Engineer: The target is quinol monooxygenase YgiN from Armatimonas.

Target sequence: MVIIEVTSTVHPDKRDAALEAMHVMGVETRKEPGCLHYRFYQDIDDPNTFFVYERWTDGAALDAHMKTPHMDAFRQVVPQAVVGQPIFARYDLEDK

Starting binder: SYDDMSYEDLLREIYRLIEAVFSDEDLQEELKRQADEMDLDEARAELENLIMHQYYFGGPDSVQ

Predicted starting complex, target first:
């Protein structure tokens, strides 16, 4: 199992576009066969800061996710809205 | 692997990735300044974060 965590902050002027792109990304990503969990959460103390929590069956499922049309669409909007440096974490876990 | 890289090699790779994934020159300069103050463990973590950034936001074909 692979767990992904991303924390990012978006520019206030681009937040509404980023939110729409994140919503669409979540809807499409949860349809992927290897997706066990995929949701964005908004920081209750900073409305411009978002956290995404992802669980994937394995690394191959995550790699397939990176090649999807909805990931391509997401990359056209959200990275351009981000301010500063996002924080990424990956955990590779054994089920047994 | 990151464990086998010298601190100078880690910093060189961090600088390269900062330039590859960010277009904002002021942000690039700030991140490089922060990297210069990192210890070995912090530099390994920063390099990993930049690799993940490129993987998630840039994709395999977006980097020249």

Analyst: All structures and binding changes discussed here are computed predictions, not laboratory measurements.

Engineer: Tell me whether the mutant with N49→Y and F57→M gains or loses affinity for the target.

Analyst: It loses a great deal of predicted affinity, so the starting binder remains the parent. In the parent's third helix, N49 hydrogen-bonds to the backbone of target P86 and F88, while F57 rests against target P79, V82, P86 and F88. The mutant cannot be placed reliably on the target, so its contacts are unknown, and neither substitution can be blamed alone.

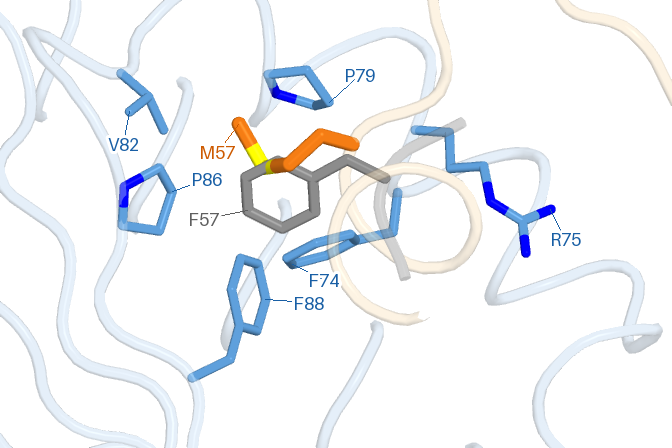
Binder F57→M, with the old side chain gray, the new one orange, and target residues including P79, V82, P86 and F88 blue. Dashes in these pictures mark polar contacts in a single prediction; the text follows the consensus of the predictions, so the two can differ.

Engineer: Assess whether L27→T with G59→Q damages binding.

Analyst: It does; predicted binding suffers, and the parent stays. In the binder's second helix, L27 touches target G84, whereas threonine finds no lasting partner. Neither does glutamine at loop position 59, where glycine grazes target R75. Binder F22 also loses contact with target Q85, so a looser hold on that target loop may contribute.

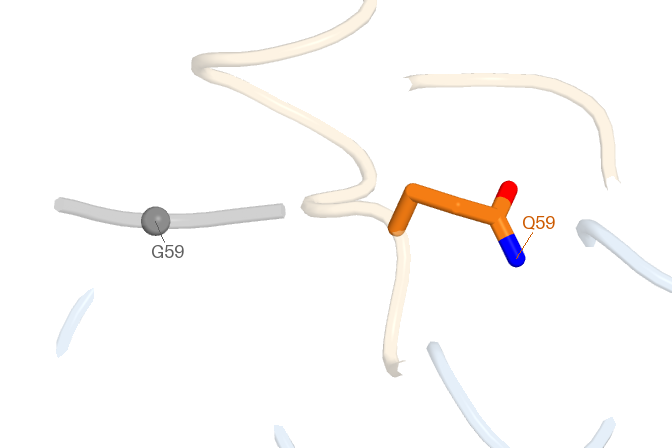
Binder G59→Q, with the old binder overlaid on the new pose and no target residue close enough to draw.

Engineer: If you tried L27→N and F57→L, what outcome for binding would you anticipate?

Analyst: A predicted decline, so neither is kept. Binder N27 gains a hydrogen bond to the backbone of target G84, but L57 reaches only target P79 and F88, giving up V82 and P86. The backbone of binder Y55 also loses its bond to target R75. Leucine may cover this nonpolar patch less well than a ring, though the pairing leaves that uncertain.

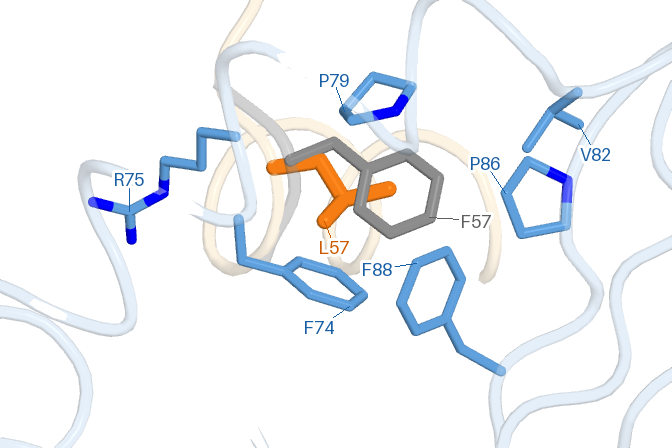
Binder F57→L beside target P79, V82, P86 and F88.

Engineer: Does the mutant with N49→D and G59→D gain or lose affinity?

Analyst: It is predicted to lose heavily, and the parent stands. No dependable bound arrangement emerges. Unlike asparagine, aspartate cannot donate a side-chain hydrogen bond, which could break binder position 49's pairing with the backbone of target P86 and F88. The added charge at binder position 59 may also matter.

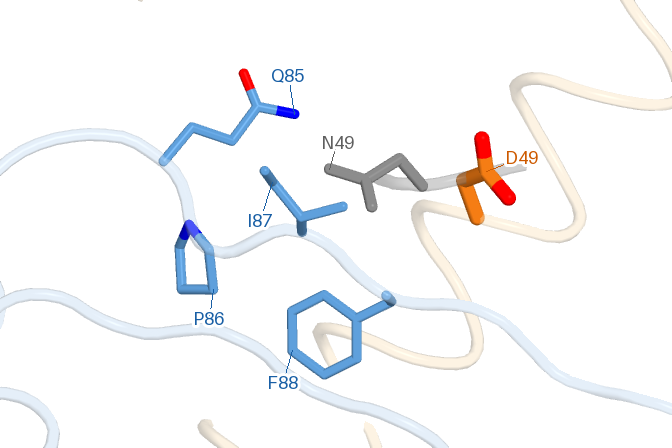
Binder N49→D beside target Q85, P86, I87 and F88.

Engineer: Assess whether L27→F harms binding.

Analyst: It doesn't; modelled binding is stable. The ring keeps leucine's contact with target G84 and extends to Q85, but the extra contact brings no evident benefit. The parent keeps leucine.

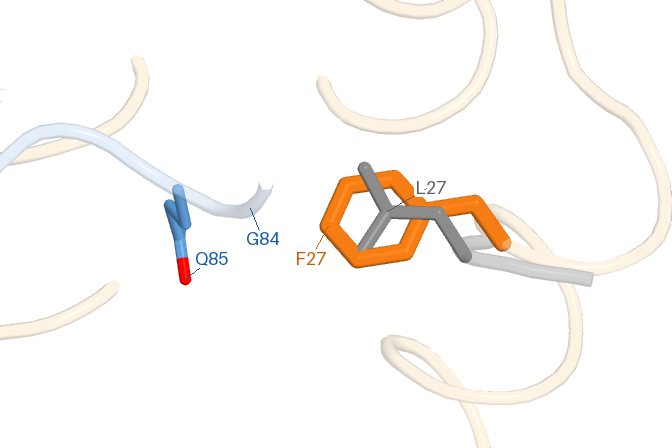
Binder L27→F beside target G84 and Q85.

Engineer: What would you anticipate from E46→N?

Analyst: A decline in predicted binding, so it is dropped. Both side chains hydrogen-bond to target Q85 from the binder's third helix, but in the mutant, binder L27 loses target G84. Perhaps the shorter asparagine keeps its bond only by shifting how the binder sits against this loop.

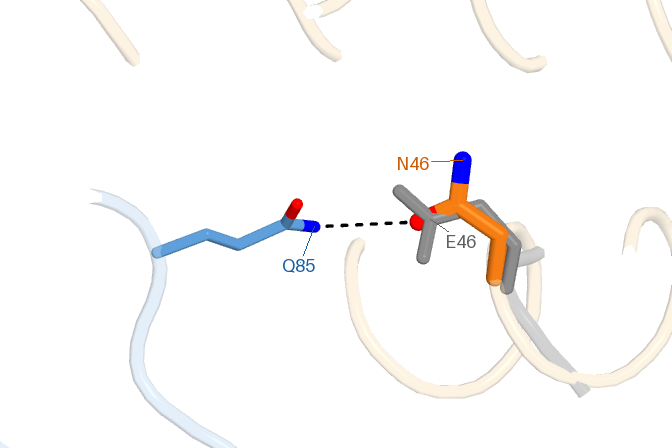
Binder E46→N beside target Q85.

Engineer: Tell me whether E46→Q with G58→L gains or loses affinity.

Analyst: It gains predicted affinity and becomes the parent. Binder Q46 hydrogen-bonds to target Q85 as glutamate does, and L58, like glycine, only brushes target R75, so the contacts don't explain the gain. Glutamine preserves the reach without the charge, and leucine may steady the third helix better than flexible glycine. Either or both could be responsible.

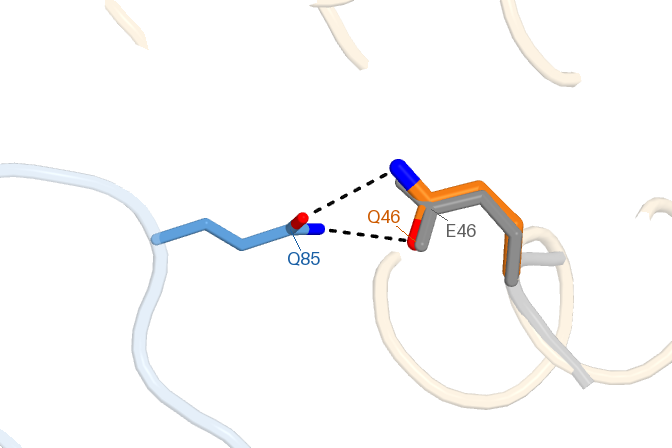
Binder E46→Q beside target Q85.

Engineer: Assess whether Y55→W damages this new parent's binding.

Analyst: It doesn't; predicted binding improves, and W55 joins Q46 and L58 in the parent. Tyrosine at this third-helix position touches target M66 and hydrogen-bonds to target D63 and, through its backbone, R75. Tryptophan gives up those bonds and lies against target L62 and M66. Its binder neighbor Y56 leaves target I4, meets V6 and M71, and hydrogen-bonds to target E54. The broader ring probably suits the nonpolar face of the target helix, and the neighbor's new contacts may help too.

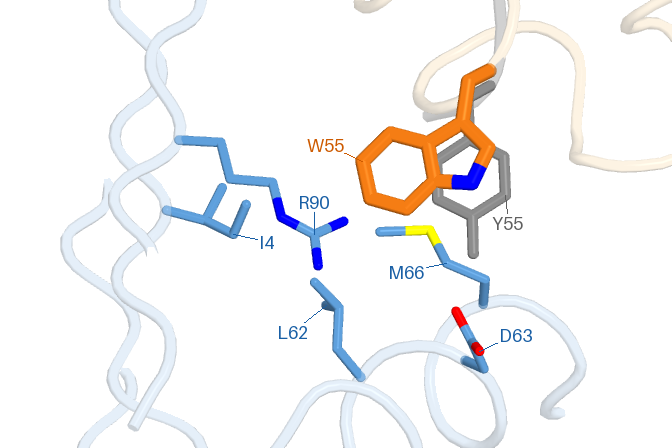
Binder Y55→W beside target L62, D63 and M66.

Engineer: If you tried L27→F together with Q34→E, what would you expect?

Analyst: Essentially no change in computed binding, so neither is adopted. Binder F27 adds target Q85 to its G84 contact, but binder L31 loses Q85, which looks like an even trade. Position 34, also in the second helix, has no persistent target contact with either side chain.

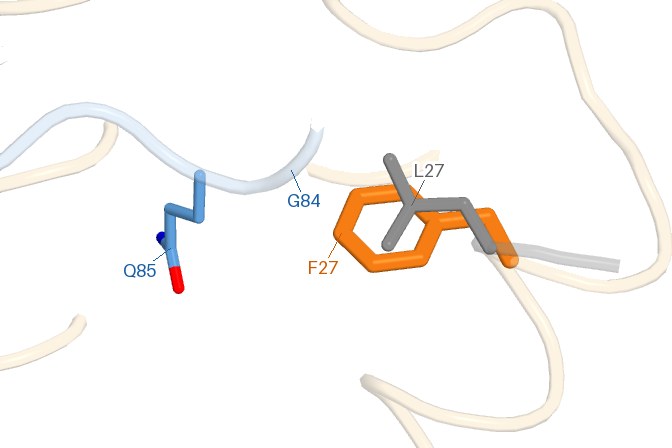
Binder L27→F near target G84 and Q85.

Engineer: Does Q34→E alone gain or lose affinity?

Analyst: Neither; predicted affinity is about the same, and Q34 stays. Neither glutamine nor glutamate engages the target consistently here, which is probably why the added negative charge matters so little.

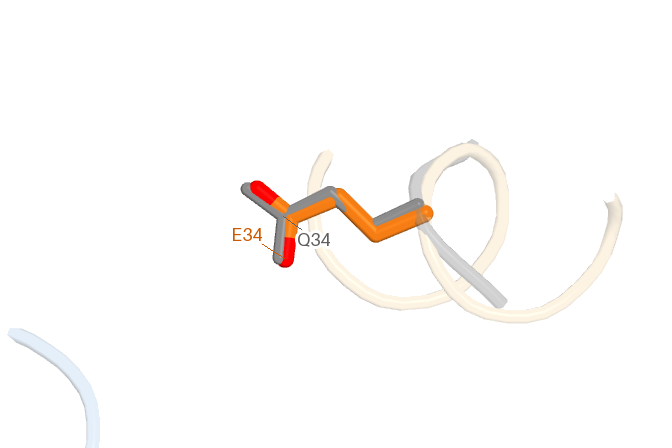
Binder Q34→E, with no target residue near enough to show.

Engineer: Assess whether R33→A damages binding.

Analyst: It doesn't; binding is predicted to hold steady. This second-helix position has no lasting target contact before or after, so its long, positive side chain appears dispensable for the interface. With no gain, the parent keeps arginine.

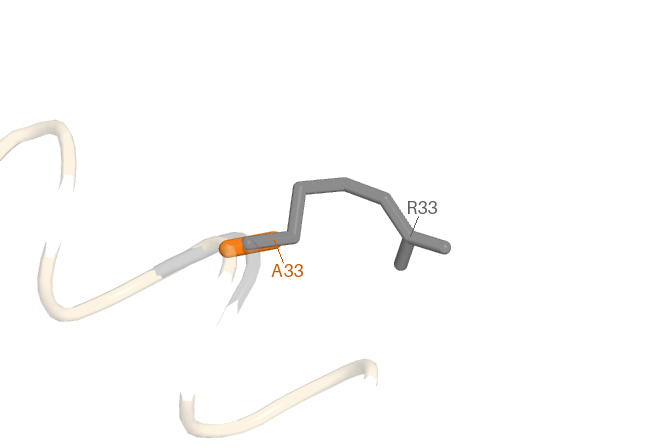
Binder R33→A, with no target residue within drawing range.

Engineer: What outcome would you anticipate for F57→Y?

Analyst: Essentially no predicted change, and F57 stays. Tyrosine covers the same target residues, P79, V82, P86 and F88, while binder loop residue P60 picks up target K67. Set beside leucine's reduced coverage, this suggests that the aromatic ring does the work and the hydroxyl is merely tolerated.

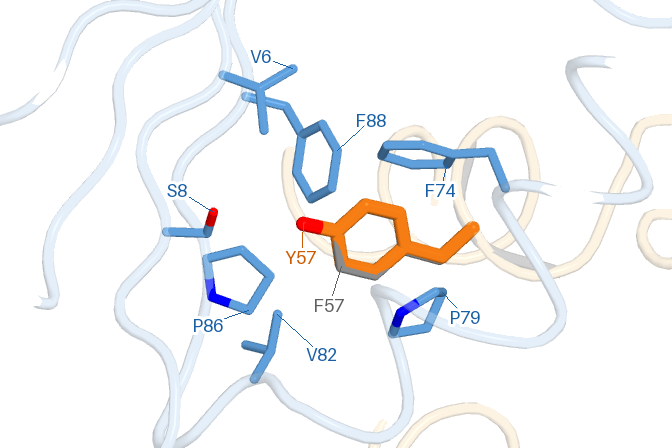
Binder F57→Y among target residues including P79, V82, P86 and F88.

Engineer: Tell me whether the I51→V mutant gains or loses affinity.

Analyst: Neither; modelled affinity is practically unchanged, and the parent stays. Although position 51 belongs to the binder's main contact helix, neither isoleucine nor the smaller valine stays in touch with the target.

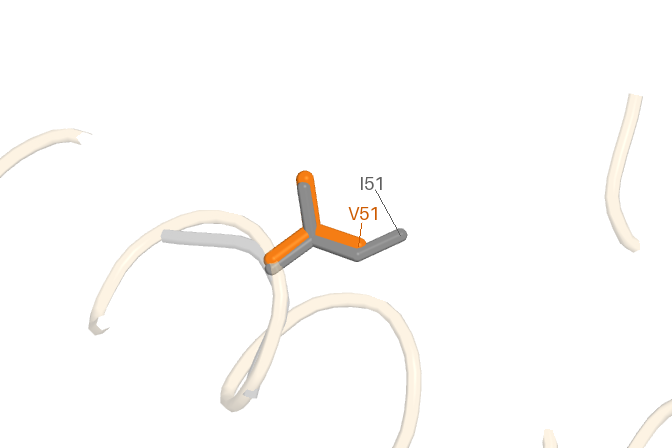
Binder I51→V, with no target residue close enough to appear.

Engineer: Does L27→F on its own damage the current parent's binding?

Analyst: It doesn't; predicted binding is stable, and L27 is retained. Phenylalanine again touches target Q85 as well as G84, and binder L31 again loses Q85. That exchange therefore doesn't require Q34→E.

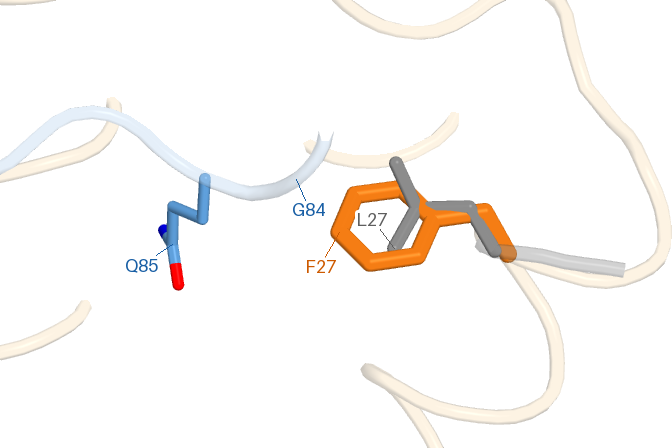
Binder L27→F next to target G84 and Q85.

Engineer: If you tried M52→H and H53→W, what would you anticipate?

Analyst: A steep decline in predicted binding, so both are discarded. In the parent's third helix, M52 lies along target strand residues F88, A89 and R90; histidine keeps only F88. Binder W53 retains H53's contacts with target P86 and F88. Elsewhere, binder W55 gains target F88, but binder F57 loses target V82 and F88, and binder F22 loses target Q85. Histidine may follow the strand less well than flexible methionine, or the bulky W53 may displace its neighbors; the effects can't be separated.

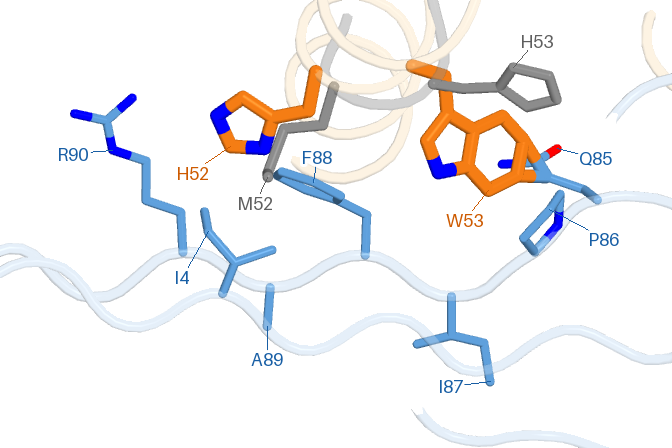
Binder M52→H and H53→W beside target P86, F88, A89 and R90.

Engineer: Tell me whether Q46→T with L58→W gains or loses affinity.

Analyst: It loses substantially in the prediction, and the parent stands. Binder T46 lacks glutamine's hydrogen bond to target Q85, and binder L31 loses that residue too. W58, like leucine, only skims target R75. Insufficient reach at binder position 46 would fit the asparagine result, but a penalty from tryptophan cannot be excluded.

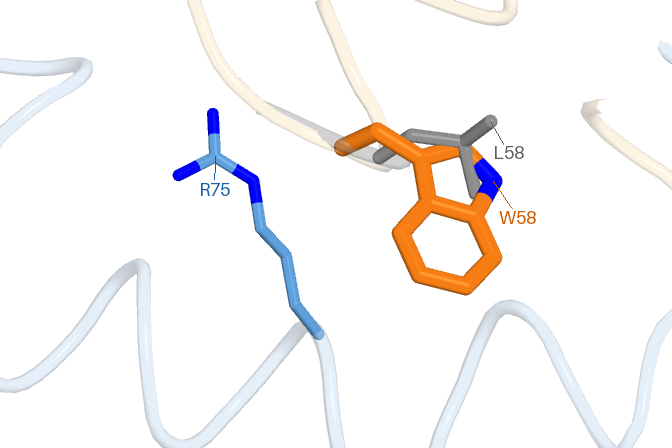
Binder L58→W near target R75.

Engineer: Assess whether L31→M with L58→A damages binding.

Analyst: It does; computed binding suffers, so neither is carried forward. Binder M31 still meets target Q85, A58 remains marginal to target R75, and binder P60 gains target K67. These contacts don't account for the decline or show which substitution causes it.

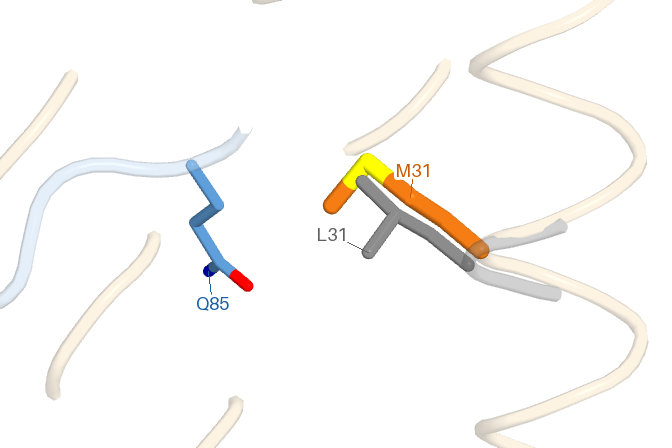
Binder L31→M beside target Q85.

Engineer: What would you expect from Y56→W?

Analyst: A decline in predicted binding, so Y56 stays. Tryptophan keeps target V6, M66, M71 and F88 and the bond from its own backbone to target R75. It adds target V52 and F74, and the backbone of binder W55 also bonds to R75. However, it loses target E54, hydrogen bond included. The tyrosine hydroxyl likely satisfies that carboxylate in a largely nonpolar pocket, and extra packing doesn't seem to compensate.

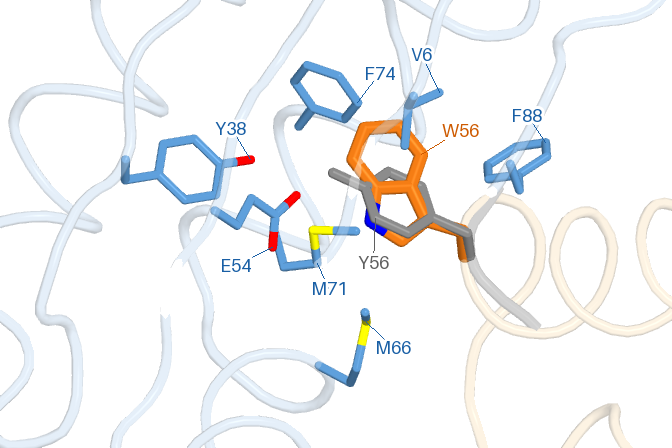
Binder Y56→W among target V6, Y38, E54, M66, M71, F74 and F88.

Engineer: Which design is best overall?

Analyst: The parent carrying E46→Q, Y55→W and G58→L. It has a confidently modelled interface and is predicted to bind far better than the starting binder.

Final binder: SYDDMSYEDLLREIYRLIEAVFSDEDLQEELKRQADEMDLDEARAQLENLIMHQWYFLGPDSVQ

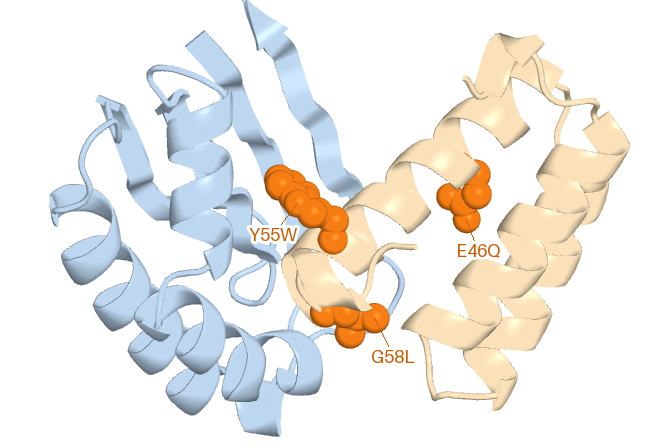
The whole final complex, with the target pale blue, the binder pale orange, and side chains that differ from the start as orange spheres.

Engineer: What does this target want from a binder?

Analyst: The predictions favor a helix presenting adjacent aromatic side chains, each suited to its site. Binder position 55 does better with tryptophan, against target L62 and M66. Position 56 favors tyrosine, which packs into the pocket while bonding to target E54. Position 57 accepts phenylalanine or tyrosine over target P79, V82, P86 and F88.

Earlier in that helix, they favor a long polar side chain such as Q46 to reach target Q85, N49 to bond with the target backbone, and M52 and H53 around target F88. Binder L58 is worth keeping despite its minimal contact. Most of that evidence comes from paired substitutions, so the individual preferences are less certain. Binder F22, L27 and L31 provide nonpolar contact with target G84 and Q85, and phenylalanine serves about equally well at 27.

The predictions argue against shortening binder position 46 or putting tryptophan at 56 and, more tentatively, against replacing N49, removing the ring at 57, placing a small polar residue at 27, or combining H52 with W53. The substitutions at binder positions 33, 34 and 51, which lack lasting target contacts, offer no predicted gain.